Engineer: The surface our nanobody covers is a patch of helices, a loop and the edge of a sheet on the bacterial phosphocarrier protein HPr.

The target sequence is MSQKIRLNETADVKEFVQAASKCDFDVDISYNRVIIDAKSILGILSMDLTKVLTVTCHGEDHEFNRFLQKFAVA

The starting nanobody is QVQLVESGGGLVQAGGSLRLSCAASGYISHILVMGWYRQAPGKERELVAGINLRNGRTYYADSVKGRFTISRDNAKNTVYLQMNSLKPEDTAVYYCAALRKDGTYTTYWGQGTQVTVSS

Folding the sequences together gives this model.
């Protein structure tokens, strides 16, 4: 599963990482060629959050997919 | 490959101040982010403050906003946590962390420094 998102505020980062960490599969967040563990808040802080980011799930979790719509961009 | 050495912890009365330091050494050229975590007894380790070393963007936990300031000495590969208006609830072991990228992403941790705030 792949979803494009934007994290507009620092509080969004904390909420996103908490939700991703509840998944029992790997979750990646990426921009261009940079791929980072979405469960690592320090990792996400290394990214340029002014960009649209891609979340890639290596499994399915319907609650997480629904949660991601909160930050979805097209 | 990266060593992080914290200093500056100790015992202080409520309302007081402390400044923590974290010096990075070793293979430091690709460190992207540094930050401070804390862990109180019986609680999970939480990120307190972070700084992106490329663009200077900072992050603070809500519980410390306005009281703590993270900063970097550009010349020394050192980050600081200025802790003001300390409260007993700030009592914890504080850990420096660094995220480095060289092919893969690796998080390095310091040994931790105790901060104790008495009422």
């Amino acid at each position: 599963m792949s979803q494009k998102i934007r994290l507009n505020e620092t509080a969004d980062v904390k909420e996103f990482v908490q939700a991703a960490s509840k998944c029992d599969f790997d979750v990646d967040i990426s921009y261009n060629r940079v791929i980072i563990d979405a469960k690592s808040i320090l990792g996400i802080l290394s990214m340029d959050l002014t960009k649209v980011l891609t979340v890639t799930c290596h499994g399915e979790d319907h609650e997480f997919n629904r949660f991601l719509q909160k930050f979805a961009v097209a | 490959q990266v060593q992080l050495v914290e200093s500056g912890g100790g015992l202080v009365q409520a309302g007081g101040s402390l400044r923590l330091s974290c010096a990075a050494s070793g293979y430091i050229s690709h460190i992207l982010v540094m930050g401070w975590y804390r862990q109180a007894p019986g609680k999970e380790r939480e990120l307190v403050a972070g700084i992106n070393l490329r663009n200077g963007r900072t992050y603070y936990a809500d519980s410390v906003k306005g009281r703590f300031t993270i900063s970097r000495d550009n010349a020394k590969n050192t980050v600081y946590l200025q802790m003001n208006s300390l409260k007993p609830e700030d009592t914890a072991v504080y850990y420096c962390a660094a995220l480095r990228k060289d092919g893969t992403y690796t998080t390095y941790w310091g040994q931790g420094t105790q901060v104790t705030v008495s009422s």

How do the two meet?

Analyst: Every structure and binding effect here is a prediction, and none is measured. Numbering runs sequentially along each chain, without an antibody scheme. The binder's Leu32 and Val33 in CDR1, framework Leu47 and CDR3 Leu99 gather around the target helix carrying Ile41, Leu42, Leu45 and Ser46. In CDR2, Asn52 and Arg54 hydrogen-bond to the target backbone, with Arg57 and Tyr59 packing nearby. Tyr105 in CDR3 reaches the target's Ile36.

Engineer: The mutations are all in the binder. What does Tyr59 to Trp do?

Analyst: By the model, this candidate is about as likely to bind as the start. Tyr59 lies against the target's Thr10 and Leu45. Tryptophan offers a broader aromatic face, but the complex cannot be placed with confidence, so its contacts are unknown. The start remains the parent sequence, the best so far, on which each candidate is built and against which it is judged.

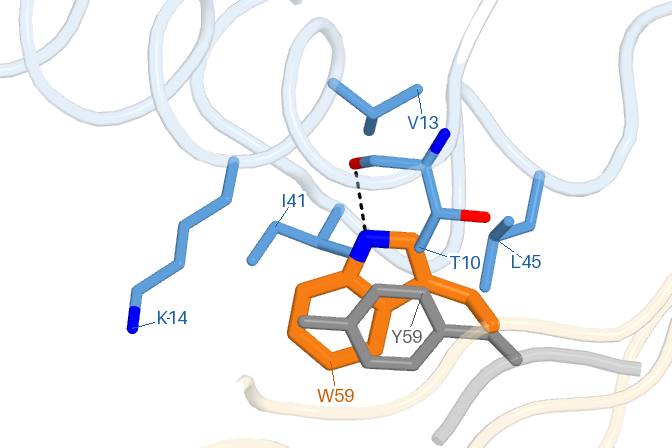
Tyr59 to Trp near the target's Thr10, Ile41 and Leu45, with the old side chain gray, the new one orange and target residues blue. Only one of the repeated predictions is pictured each time, with dashes for its possible hydrogen bonds; only those that persist from model to model count as bonds in the text.

Engineer: And Asn55 to Leu, in CDR2?

Analyst: That makes binding more likely in the model. Asn55 has no lasting contact with the target, whereas leucine rests against the target's Asp48. It cannot pair with the charge, so the gain probably comes from nonpolar packing along that loop. Leu55 joins the parent sequence.

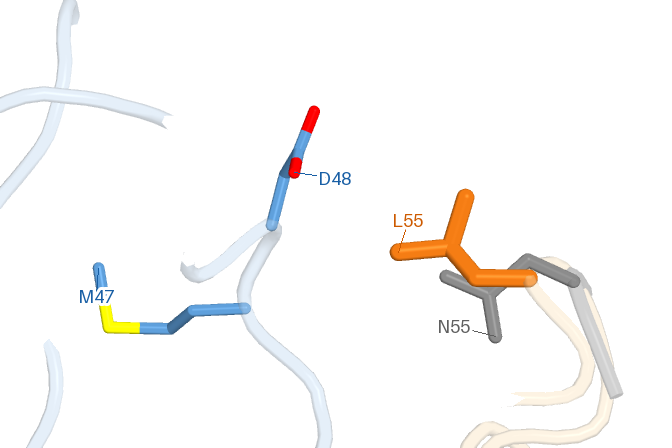
Asn55 to Leu beside the target's Met47 and Asp48.

Engineer: What about Leu32 to Tyr, Asn52 to Asp, Arg57 to Tyr and Thr107 to Ile together?

Analyst: The model rates this candidate far less likely to bind. In the parent sequence, Leu32 touches the target's Ser46, Asn52 bonds to the backbone of Leu45 and Ser46, Arg57 lies on Thr10 and Leu49, and Thr107 in CDR3 grazes Leu42. No reliable pose emerges afterward. Aspartate lacks asparagine's side-chain hydrogen-bond donor, which could matter, but the blame cannot be divided among four mutations. None is kept.

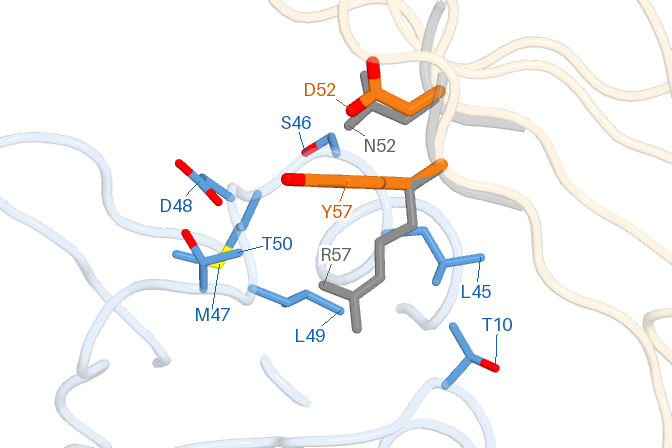
Arg57 to Tyr and Asn52 to Asp, laid onto the earlier pose, near the target's Thr10, Leu45, Ser46 and Leu49.

Engineer: Suppose we take Leu32 to Tyr alone.

Analyst: It is less likely to bind, by the model, and is dropped. Leucine sits against the target's Ser46, and with tyrosine the placement becomes uncertain. The longer, rigid ring may fit poorly against the helix. The loss is smaller than with all four mutations, so the others seem to add to the damage.

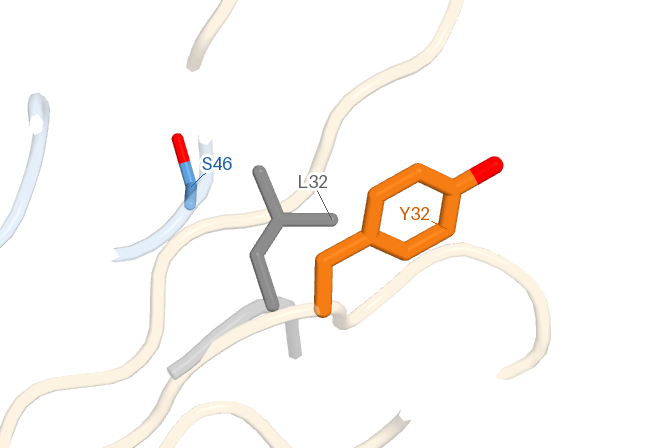
Leu32 to Tyr next to the target's Ser46.

Engineer: How does a candidate with Leu32 to Ala, Leu55 to Val, Arg57 to Leu and Tyr105 to Phe fare?

Analyst: Its predicted chance of binding falls. All four side chains shrink, at positions that touch the target's Ser46, Asp48, Thr10 with Leu49, and Ile36, respectively. Shorter groups might leave gaps, but there is no dependable pose to check and no mutation is isolated. The parent sequence stands.

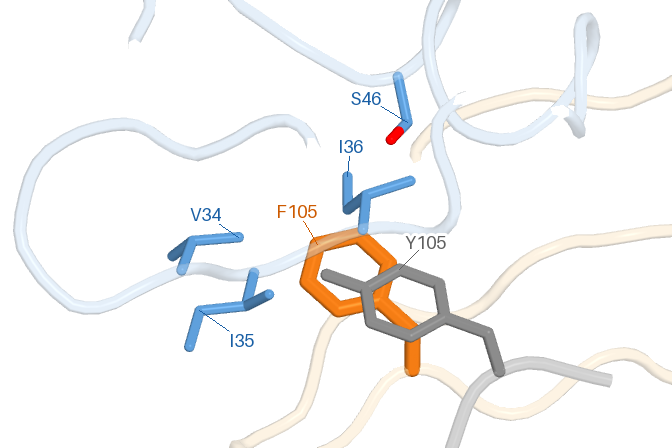
Tyr105 to Phe near the target's Val34, Ile35, Ile36 and Ser46.

Engineer: What happens with Leu99 to Ile?

Analyst: The model finds it less likely to bind, so leucine stays. Leu99 meets the target's Leu42 in a hydrophobic contact, and the isoleucine candidate has no settled placement. Isoleucine is the same size but branches closer to the backbone, which suggests that shape matters here as well as hydrophobicity.

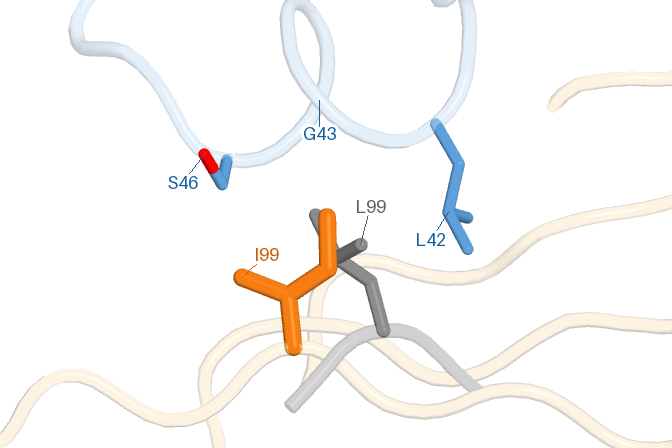
Leu99 to Ile by the target's Leu42, Gly43 and Ser46.

Engineer: And Asn52 to Met?

Analyst: Binding becomes far less likely, by the model. Asparagine hydrogen-bonds to the target backbone at Leu45 and Ser46, where the helix ends and carbonyl groups tend to need partners. Methionine is longer and has no donor to offer them. That plausibly explains the loss, although the new pose is too uncertain to inspect. Asn52 is retained.

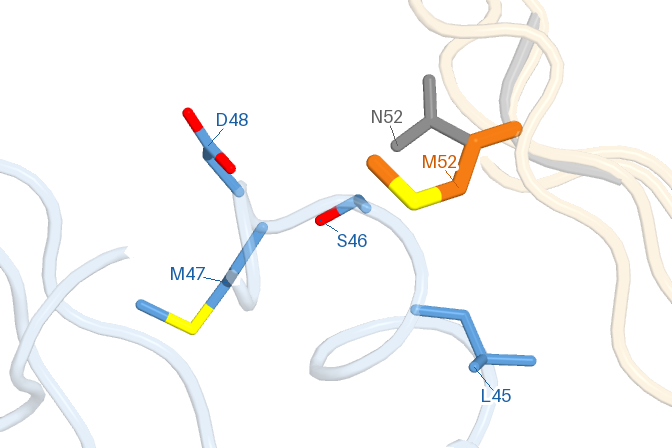
Asn52 to Met, laid onto the earlier pose, beside the target's Leu45, Ser46, Met47 and Asp48.

Engineer: What does Arg57 to Asn give?

Analyst: A candidate the model considers more likely to bind. Arginine lies across the target's Thr10 and Leu49, while asparagine makes no persistent contact, so new interactions do not explain the gain. Perhaps holding a long, flexible, charged chain against uncharged residues costs more than it returns. Asn57 is carried forward.

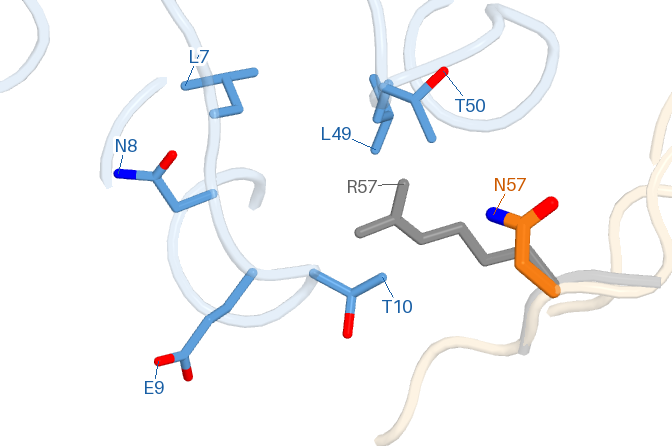
Arg57 to Asn near the target's Glu9, Thr10 and Leu49.

Engineer: How about Asn52 to Leu?

Analyst: This one comes out less likely to bind in the model. The backbone hydrogen bonds vanish, and leucine only brushes the target's Ile36, Ser46 and Met47 as the binder shifts. The binder's Val33 picks up Leu42, but Leu55 leaves Asp48, Tyr59 leaves Thr10 and Leu99 leaves Leu42. Together with the methionine result, this suggests that asparagine's bonds hold the binder in register. We keep it.

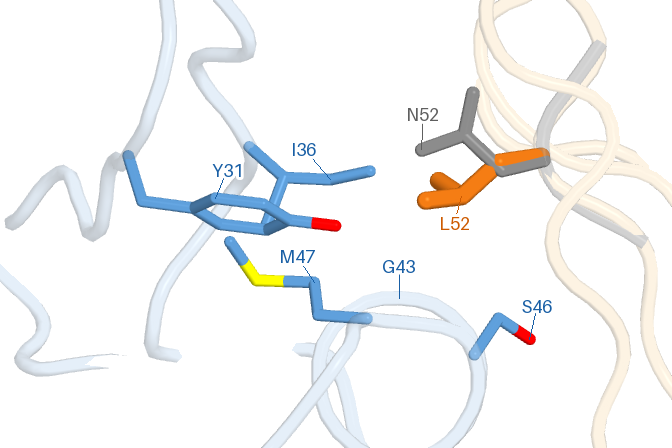
Asn52 to Leu, with the old binder laid onto the new pose, near the target's Ile36, Ser46 and Met47.

Engineer: Consider Tyr59 to Phe, Ala97 to Tyr, Leu99 to Val and Tyr105 to Met at once.

Analyst: The modelled likelihood of binding drops sharply. In the parent sequence, Tyr59 now spans the target's Thr10, Lys14, Ile41 and Leu45. In CDR3, Ala97 skims Leu42, Leu99 presses on it, and Tyr105 covers Ile36. The candidate has no trustworthy pose. A large ring at 97 and a shorter branch at 99 could upset the fit around Leu42, but any of the four may contribute. The set is discarded.

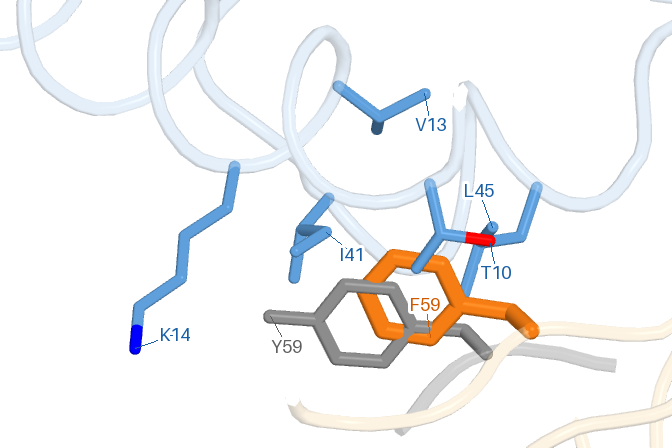
Tyr59 to Phe among the target's Thr10, Lys14, Ile41 and Leu45.

Engineer: What about Tyr105 to Phe by itself?

Analyst: The model sees essentially no change in the likelihood of binding. Both rings lie on the target's Ile36, so the hydroxyl appears dispensable. With nothing gained, the parent sequence keeps tyrosine.

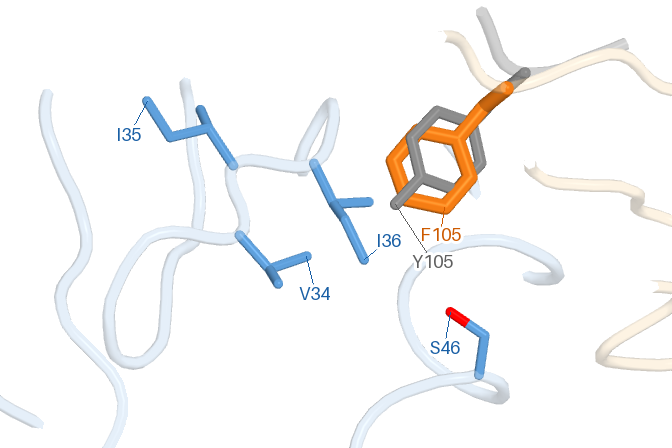
Tyr105 to Phe alongside the target's Val34, Ile35 and Ile36.

Engineer: And if Leu55 goes back to Asn?

Analyst: Then it is less likely to bind, by the model. The contact with the target's Asp48 disappears. Elsewhere, the binder's Leu47 loses Leu42, and Asn52 loses its bond to the Ser46 backbone. Leu55 may therefore steady the wider interface, and it stays.

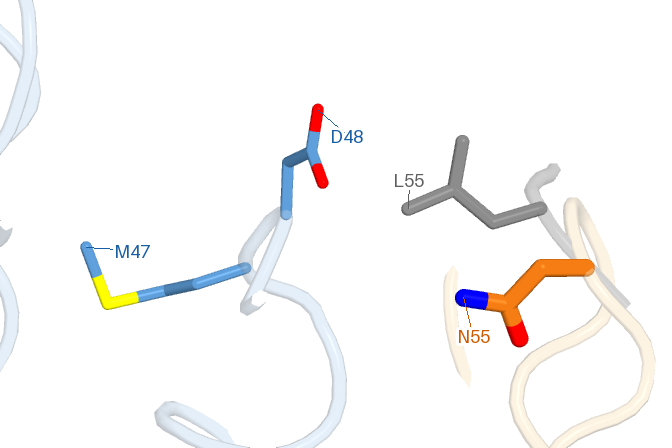
Leu55 to Asn next to the target's Met47 and Asp48.

Engineer: What comes of Tyr59 to Lys?

Analyst: The model judges binding far less likely. Tyrosine covers the target's Thr10, Lys14, Ile41 and Leu45, and with lysine no clear pose is found. Presumably a thin, charged chain replaces the ring poorly on this largely nonpolar patch, and Lys14 may repel it. That fits the earlier tolerance of tryptophan. Tyr59 remains.

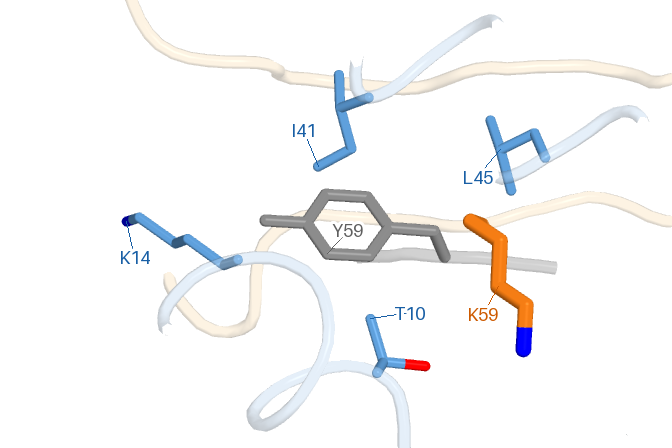
Tyr59 to Lys near the target's Thr10, Lys14, Ile41 and Leu45.

Engineer: Take His30 to Gly in CDR1, with Arg100 to Tyr, Gly103 to Tyr and Thr107 to Glu in CDR3.

Analyst: Together they make the candidate more likely to bind, by the model. Positions 30, 100 and 103 have no stable target contact before or after. Thr107 only grazes the target's Leu42, whereas glutamate hydrogen-bonds to Ser40, just ahead of the helix. A carboxylate suits that spot, since serine donates hydrogen bonds and the start of a helix favors negative charge. Still, the other three could act through loop shape, so Glu107 cannot take the credit alone. All four enter the parent sequence.

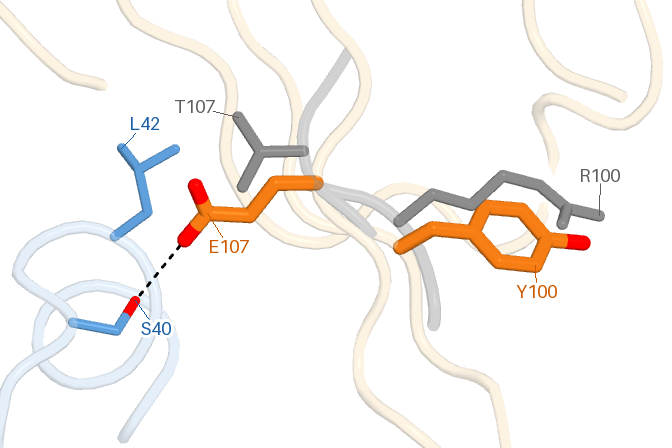
Thr107 to Glu and Arg100 to Tyr, with the target's Ser40 and Leu42.

Engineer: What does Asn57 to Ser do?

Analyst: The predicted likelihood of binding rises, and serine is adopted. Neither residue holds a contact with the target, so the contacts offer no explanation. A small polar side chain may simply suit this part of CDR2.

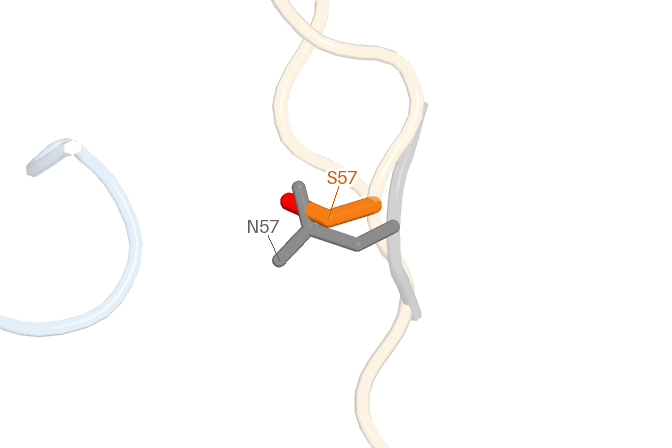
Asn57 to Ser, with no target residue close enough to be drawn.

Engineer: And Tyr105 to Glu?

Analyst: Less likely to bind, according to the model. Glutamate still touches the target's Ile36, but the binder's Tyr59 loses Ile41. Since phenylalanine is tolerated, a ring probably suits this hydrophobic strand better than a carboxylate, especially with the target's Asp37 nearby. Tyrosine stays.

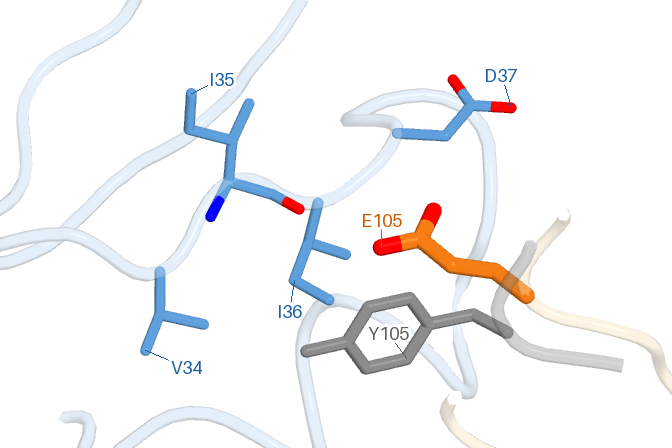
Tyr105 to Glu near the target's Val34, Ile36 and Asp37.

Engineer: Which design comes out best overall?

Analyst: The one carrying Gly30, Leu55, Ser57, Tyr100, Tyr103 and Glu107. By the model it is far more likely to bind than the start, though confidence in its interface is only moderate.

Its sequence is QVQLVESGGGLVQAGGSLRLSCAASGYISGILVMGWYRQAPGKERELVAGINLRLGSTYYADSVKGRFTISRDNAKNTVYLQMNSLKPEDTAVYYCAALYKDYTYTEYWGQGTQVTVSS

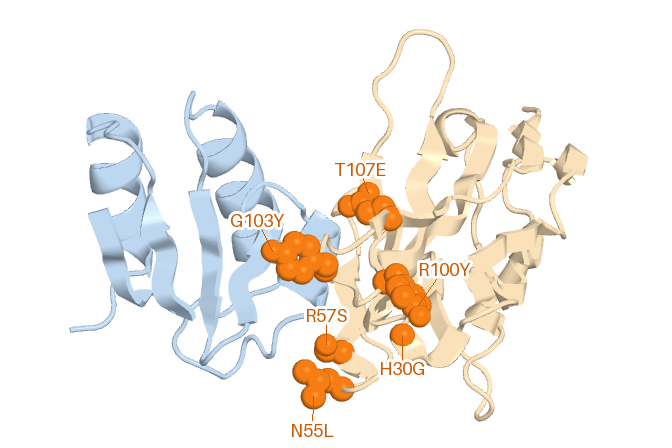
The whole final complex, with the target pale blue, the binder pale orange and the side chains that differ from the start as orange spheres.

Engineer: So what does this target want from a binder?

Analyst: The predictions favor nonpolar cover for its helix from Ile41 to Ser46, supplied by the binder's Leu32, Val33, Tyr37, Leu47 and Leu99. They favor asparagine at binder position 52 to bond with the backbone of the target's Leu45 and Ser46, and leucine at 55 against Asp48. Aromatic rings suit position 59, over Thr10, Ile41 and Leu45, and position 105, over Ile36. Position 57 does best small and polar, with no contact needed. Glu107 adds a bond to the target's Ser40, though its benefit is seen only alongside other mutations.

The predictions argue against hydrophobic replacements for Asn52, lysine at 59, glutamate at 105, tyrosine at 32 and even the modest swap to isoleucine at 99.